The target was a bacterial transposase.

Target sequence: MARRKFDKQFKNSAVKLILEEGYSVKEVSQELEVHANSLYRWVQEVEEYGESAFPGNGTALADAQHKIKLLEKENRYLQEELELLKKFRVFLKRSK

Starting antibody Fv, numbered sequentially along each chain: VH: QVQLVQSGAEVKKPGASVKVSCKASGYTFTTYFITWVRQAPGQGLEWMGWINPKTGVTNYAQRLQGRVTMTTDTSTSTAYMELRSLRSDDTAVYYCARFSPLINRPGYNEKYPWGQGTLVTVSS VL: DIQMTQSPSSLSASVGDRVTITCRASQSIDSVLNWYQQKPGKAPKLLISAASNLQSGVPSRFSGSGSGTDFTLTISSLQPDDFATYYCQQTATRVFTFGQGTKLEIK

Predicted structure:
Amino acid sequence: MARRKFDKQFKNSAVKLILEEGYSVKEVSQELEVHANSLYRWVQEVEEYGESAFPGNGTALADAQHKIKLLEKENRYLQEELELLKKFRVFLKRSK
Amino acid sequence: QVQLVQSGAEVKKPGASVKVSCKASGYTFTTYFITWVRQAPGQGLEWMGWINPKTGVTNYAQRLQGRVTMTTDTSTSTAYMELRSLRSDDTAVYYCARFSPLINRPGYNEKYPWGQGTLVTVSS
Amino acid sequence: DIQMTQSPSSLSASVGDRVTITCRASQSIDSVLNWYQQKPGKAPKLLISAASNLQSGVPSRFSGSGSGTDFTLTISSLQPDDFATYYCQQTATRVFTFGQGTKLEIK
Repeated sequence: MARRKFDKQFKNSAVKLILEEGYSVKEVSQELEVHANSLYRWVQEVEEYGESAFPGNGTALADAQHKIKLLEKENRYLQEELELLKKFRVFLKRSK
Repeated sequence: QVQLVQSGAEVKKPGASVKVSCKASGYTFTTYFITWVRQAPGQGLEWMGWINPKTGVTNYAQRLQGRVTMTTDTSTSTAYMELRSLRSDDTAVYYCARFSPLINRPGYNEKYPWGQGTLVTVSS
Repeated sequence: DIQMTQSPSSLSASVGDRVTITCRASQSIDSVLNWYQQKPGKAPKLLISAASNLQSGVPSRFSGSGSGTDFTLTISSLQPDDFATYYCQQTATRVFTFGQGTKLEIK
């Protein structure tokens, strides 16, 4: 339950489903398996900071090896985001 | 302080269209959805749909899909509901109302006012 | 769609009575339920959100309870101003649904 980590892109996407697409927190919580309290906290952060929400930790790039590790991490996050969007696209088609 | 003011009553013939306006004031128009609800004489409330003014995203009641269009003009803070191919059973008072998907947020207490209503009469 | 069923459809009561109106959802909506009051010729007025959250300016004799599928609106001591029609509404999905309404009349 608390072991799952969520990056900035995932959190922003989940918040947009609620604030822009009109899905209830209940619906998003069930479909994405994210606790409702987390979704409310993420919404509050977006309301307070806008595009500055979910800043994460800064990283210093010292050399090419550090850049490769950062790009590998980012690639993994983008793949997870793509899978989330594919899953939710199926959900959107069914709710029409 | 937060207000929704609707356009005046309309009388239409079957087959015509009607476009009801809903002007919002007292809040940032793009931060809330607008819902549309109608009420036929002596009947209950019927949800018609909602629109997000920020993105233009809509969701319509299945019974009205294909006949209803909801739009907004953010420069005038005004929402519109257009109903086409009118029938006599579309005679109703049409309401707009402010809404948020966050209505269940813990410790959250917001106002969700309604417009005054617009009577649309469809008769031969 | 989630169907909302109110009971009773109409009710006669006297000033001072305790009145209970019920609303049942066809599936769980957690606490995502609103109660509205409507007087003839007027727009509905939100009384309660989130099943039990009393709106500002609404008298404390109004209360709401319930979660899941079964909900109640209670008026602890009926006043003349309370004679109206009451609606429940779910907003737990992108498709909203009202109950059919309960007309509360003076006896």

All structures and effects on binding described here were computed, not measured.

The first design changed V to Y at VH position 57 and I to W at VL position 29, and it ranked worse than the start. VH V57 had rested against target E21, while VL I29 had only grazed target K26. The variant could not be placed reliably on the target, so crowding by the larger rings was only a possible explanation. The starting antibody remained the working design.

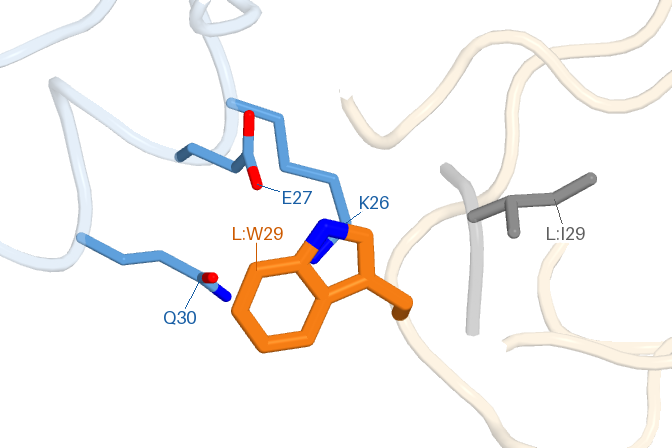
I to W at VL position 29, overlaid on the earlier pose near target K26, E27 and Q30, with the old side chain gray, the new one orange and target residues blue. These views use one predicted model apiece and draw its polar contacts as dashes; the text goes by what most predictions agree on, which may be fewer bonds.

With Y to N at VH position 108, computed binding went up. Neither side chain at this CDR-H3 position made a lasting contact with the target, and VH N52 lost its hydrogen bond to the backbone of target L19. The contacts therefore did not explain the gain. The edit was carried forward.

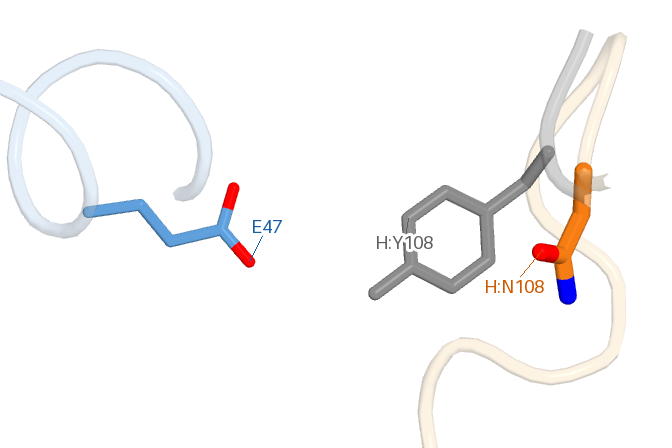
Y to N at VH position 108, shown with target E47.

The next design combined T to M at VH position 55, L to I at VH position 102 and S to N at VL position 28. It was a better predicted binder and became the working design. VH M55 lay against target E20 as the threonine had, and VL position 28 still only brushed target K26. VH I102 kept the contact with target V43 but traded target L19 for Y40, perhaps because isoleucine branches closer to the backbone. VH N52 regained its bond to target L19, while VH K54 lost its salt bridge to target E20. No single edit could be credited.

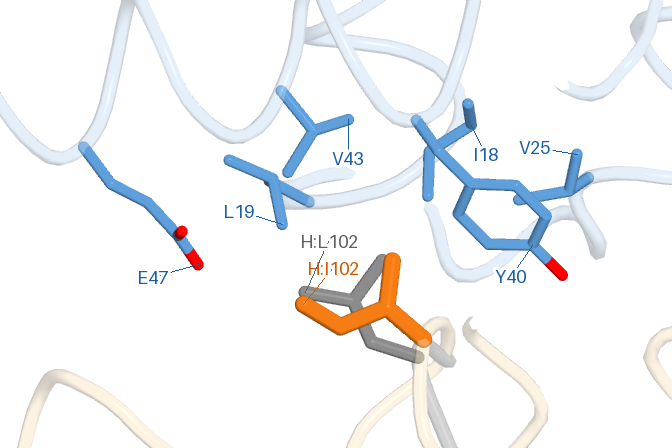
L to I at VH position 102, among target L19, Y40 and V43.

Changing N to D at VH position 52, T to V at VL position 93 and R to M at VL position 94 sent computed binding sharply down. No dependable pose emerged. Previously, VH N52 had hydrogen-bonded to the backbone of target L19 and E20, VL T93 had touched target E27, and VL R94 had bonded to the backbone of target E21 while lying against G22 and Y23. Aspartate and methionine side chains cannot donate hydrogen bonds to backbone carbonyls, a plausible cause of the decline.

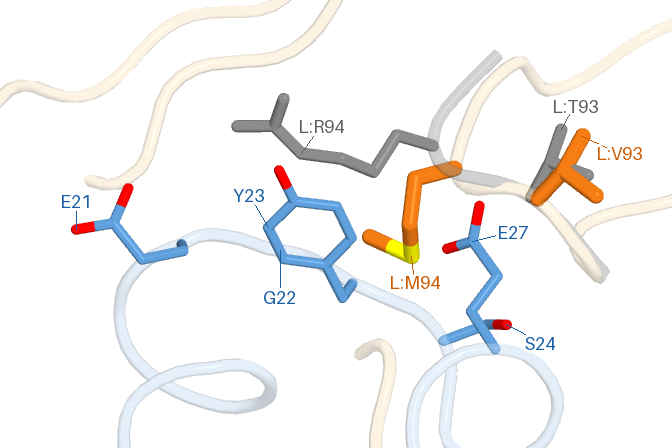
T to V at VL position 93 and R to M at VL position 94, overlaid near target E21, Y23 and E27.

A design with W to E at VH position 50, A to L at VL position 92 and R to K at VL position 94 ranked far worse. Its placement was uncertain. VH W50 had covered target G22, and the backbone of VL A92 had bonded to target S24. Glutamate may have been a poor substitute for a broad ring over glycine, and lysine kept arginine's charge without its flat, hydrogen-bonding guanidinium group.

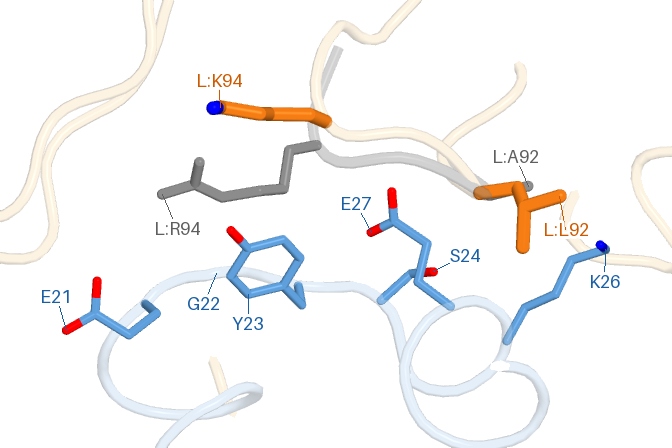
A to L at VL position 92 and R to K at VL position 94, overlaid near target E21, Y23 and S24.

The single edit T to L at VL position 91 was computed to be strongly unfavorable. The threonine had scarcely reached target S24, yet the variant had no reliable pose. A small polar residue may have been needed here to maintain the shape of CDR-L3.

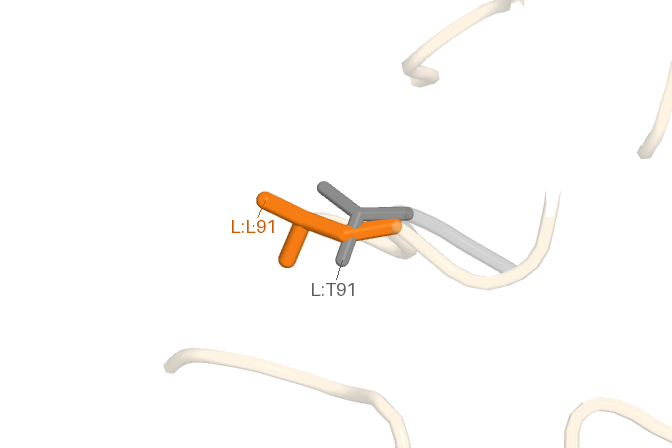
T to L at VL position 91, overlaid on the earlier pose, with no target residue close enough to draw.

Pairing N to D at VH position 104 with A to S at VL position 92 gave a design that ranked better. VH N104 had hardly met target Y40, whereas D104 pressed against it and formed a hydrogen bond, as suits a carboxylate beside a tyrosine hydroxyl. VL S92 kept the backbone bond to target S24. VH I102 lost contact with target Y40, and the VL R94 backbone lost a bond to target E27. Both edits entered the working design.

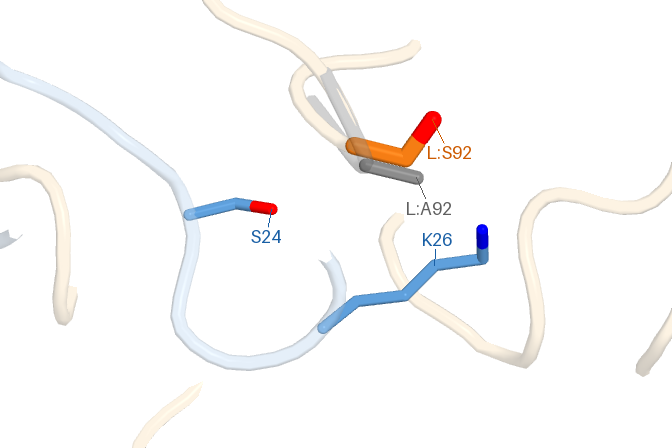
A to S at VL position 92, beside target S24 and K26.

F to L at VH position 33, together with D to H at VL position 30, made a much poorer predicted binder. VH F33 had sat against target L19 and G22, and VL D30 against target K26. Losing either the aromatic surface or the negative charge near lysine could have mattered, but there was no trustworthy pose to inspect.

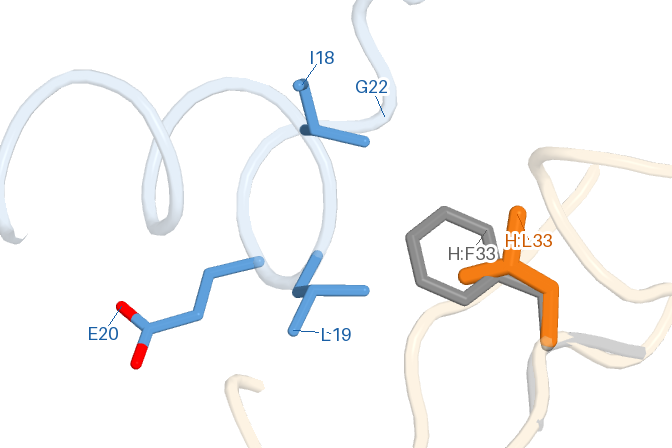
F to L at VH position 33, overlaid near target L19 and G22.

Next came N to R at VH position 52, K to I at VH position 54 and I to L at VL position 29, and computed binding fell steeply. The complex could not be modelled with confidence. VH K54 and VL I29 had been marginal contacts, so suspicion fell on VH position 52, where a long arginine might not reproduce asparagine's close bonds to the target backbone.

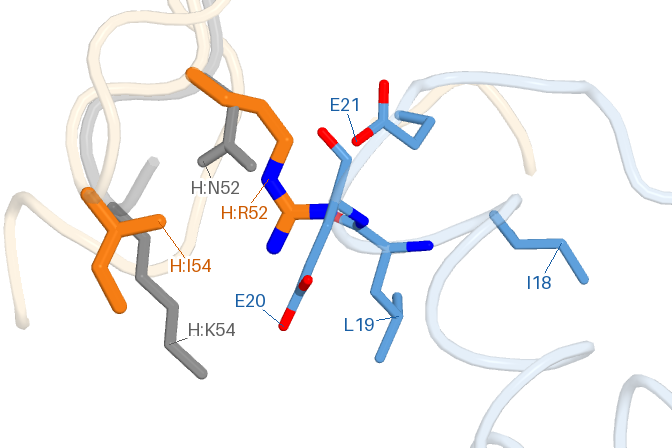
N to R at VH position 52 and K to I at VH position 54, overlaid near target L19, E20 and E21.

The design carrying V to H at VH position 57 and D to L at VL position 30 ranked worse. Where valine had simply touched target E21, VH H57 hydrogen-bonded to it and to the backbone of target E20. VL L30 still met target K26 but offered no complementary charge. That loss, or the cost of stripping water from polar groups, may have outweighed the new bonds.

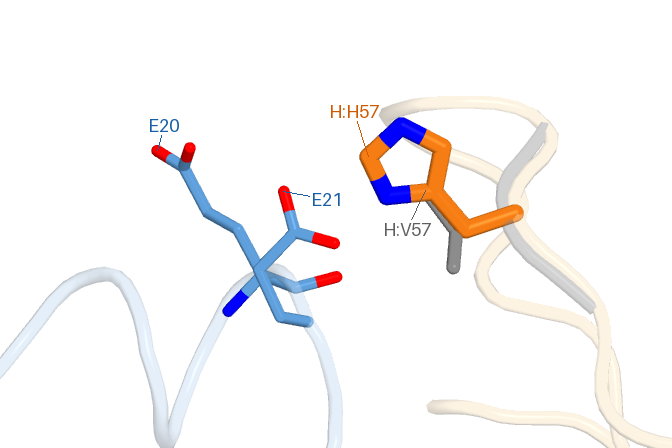
V to H at VH position 57, with the old binder laid onto the new pose beside target E20 and E21.

Reverting M to T at VH position 55 while changing R to Y at VH position 105 was computed to be highly unfavorable. VH T55 still contacted target E20. VH Y105 stayed against target Y40 and added packing and a hydrogen bond with target Q44, but arginine's salt bridge to target E47 was gone. The missing charge pair was a likely cause, although the reversion could have contributed.

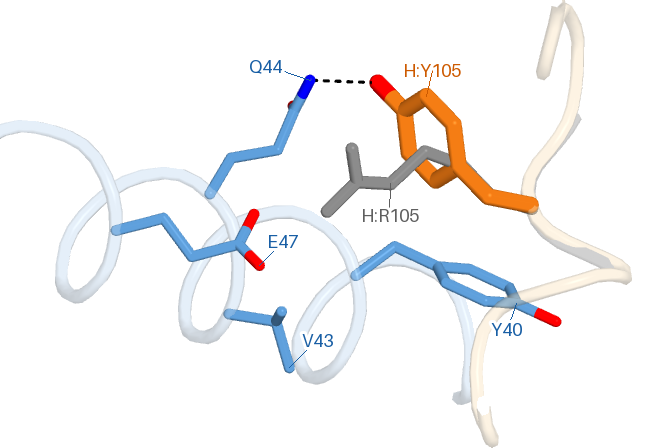
R to Y at VH position 105, with target Y40, Q44 and E47.

With K to I at VH position 54, P to M at VH position 106 and R to H at VL position 94, the design ranked far worse. It had no convincing pose. VH P106 had leaned on target Y40 and probably stiffened CDR-H3, while histidine may have been too short to replace VL R94 at the backbone of target E21.

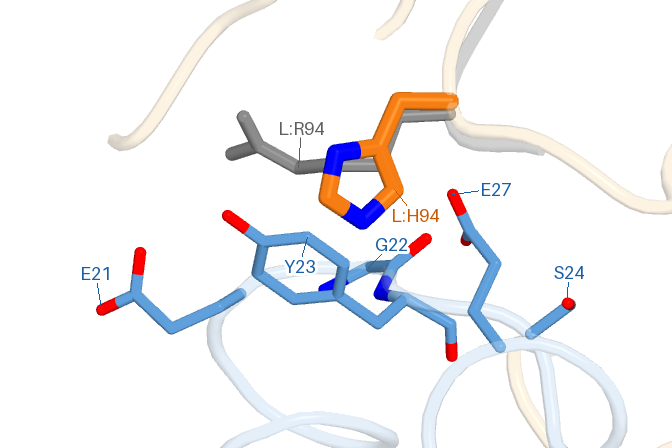
R to H at VL position 94, overlaid near target E21, G22 and Y23.

S to L at VL position 92 left computed binding about level. The backbone bond to target S24 survived, and leucine reached target K26 and E27. Among other shifts, VL D30 gained a salt bridge to target K26, while VH D104 lost its packing against target Y40. The edit was not kept, but its tolerance suggested that the earlier design containing VL L92 had suffered from its other edits.

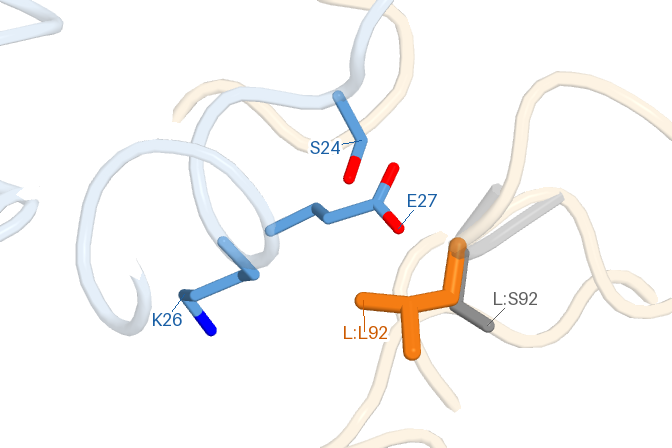
S to L at VL position 92, with the old binder laid onto the new pose beside target S24, K26 and E27.

S to Y at VL position 92 plus R to E at VL position 94 produced a far poorer predicted binder. No clear pose was found. Reversing the charge would have put a carboxylate near target E21 and E27, where repulsion was plausible, though the bulky tyrosine could also have interfered.

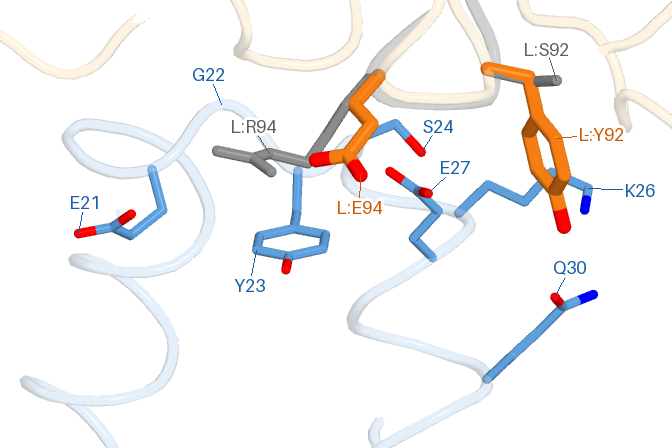
S to Y at VL position 92 and R to E at VL position 94, overlaid near target E21, K26 and E27.

After I to L at VL position 29 and R to F at VL position 94, computed binding dropped a long way. The binding geometry was unresolved. Phenylalanine offered a flat face for target G22 and Y23 but no side-chain donor for the backbone of target E21, which may have been the more important feature.

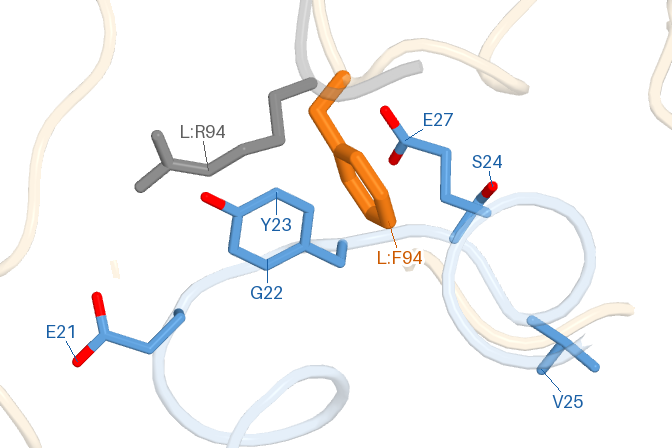
R to F at VL position 94, overlaid near target E21, G22 and Y23.

Another design joined P to S at VH position 101, I to L at VL position 29 and T to P at VL position 93, and it ranked much worse. It could not be positioned reliably. VH P101 had contacted target I18, and VL T93 target E27. Removing one proline and adding another could have reshaped both CDR3 loops. VL L29 also remained suspect, since every design containing it had fared badly.

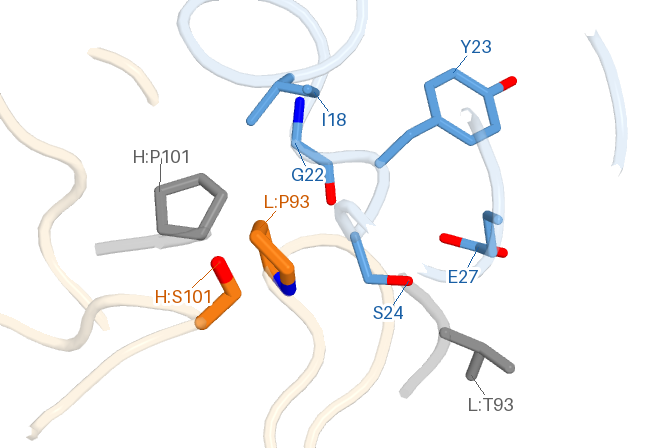
P to S at VH position 101 and T to P at VL position 93, overlaid near target I18 and E27.

Reverting S to A at VL position 92 left the ranking essentially unchanged. The bond to target S24 persisted, as expected for one made by the backbone. This pointed to VH D104 as the source of the earlier paired gain. The working design retained serine.

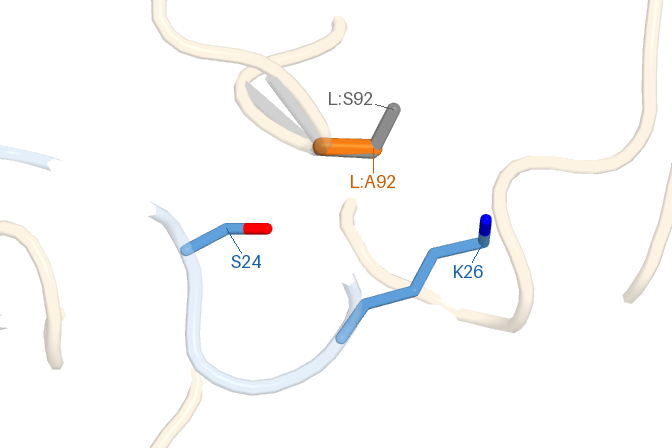
S to A at VL position 92, with the old binder laid onto the new pose beside target S24 and K26.

The best design overall carried VH M55, I102, D104 and N108 with VL N28 and S92. It ranked far better than the start and had a confidently predicted interface.

Final sequence: VH: QVQLVQSGAEVKKPGASVKVSCKASGYTFTTYFITWVRQAPGQGLEWMGWINPKMGVTNYAQRLQGRVTMTTDTSTSTAYMELRSLRSDDTAVYYCARFSPIIDRPGNNEKYPWGQGTLVTVSS VL: DIQMTQSPSSLSASVGDRVTITCRASQNIDSVLNWYQQKPGKAPKLLISAASNLQSGVPSRFSGSGSGTDFTLTISSLQPDDFATYYCQQTSTRVFTFGQGTKLEIK

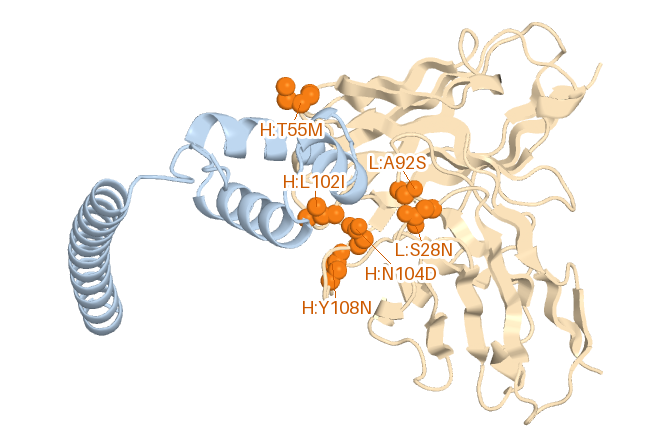
The whole final complex, with the target pale blue, the binder pale orange and side chains that differ from the start as orange spheres.

Around target L19 to Y23, the predictions favored aromatic surfaces at VH F33 and W50, and hydrogen-bond donors to the target backbone at VH N52 and VL R94. Along the target helix bearing Y40, V43 and E47, they favored a branched hydrophobe at VH I102, an acceptor at VH D104 and a positive charge at VH R105, framed by VH P101 and P106. Near target K26 and E27, they favored keeping acidic VL D30 and small, polar VL T93, while VL position 92 accepted alanine, serine or leucine.

The predictions argued against leucine at VL position 91, against replacing VL R94 or VH N52, and against trading complementary charges for extra hydrogen bonds. Apart from the first, those cautions were inferred from designs with several edits at once.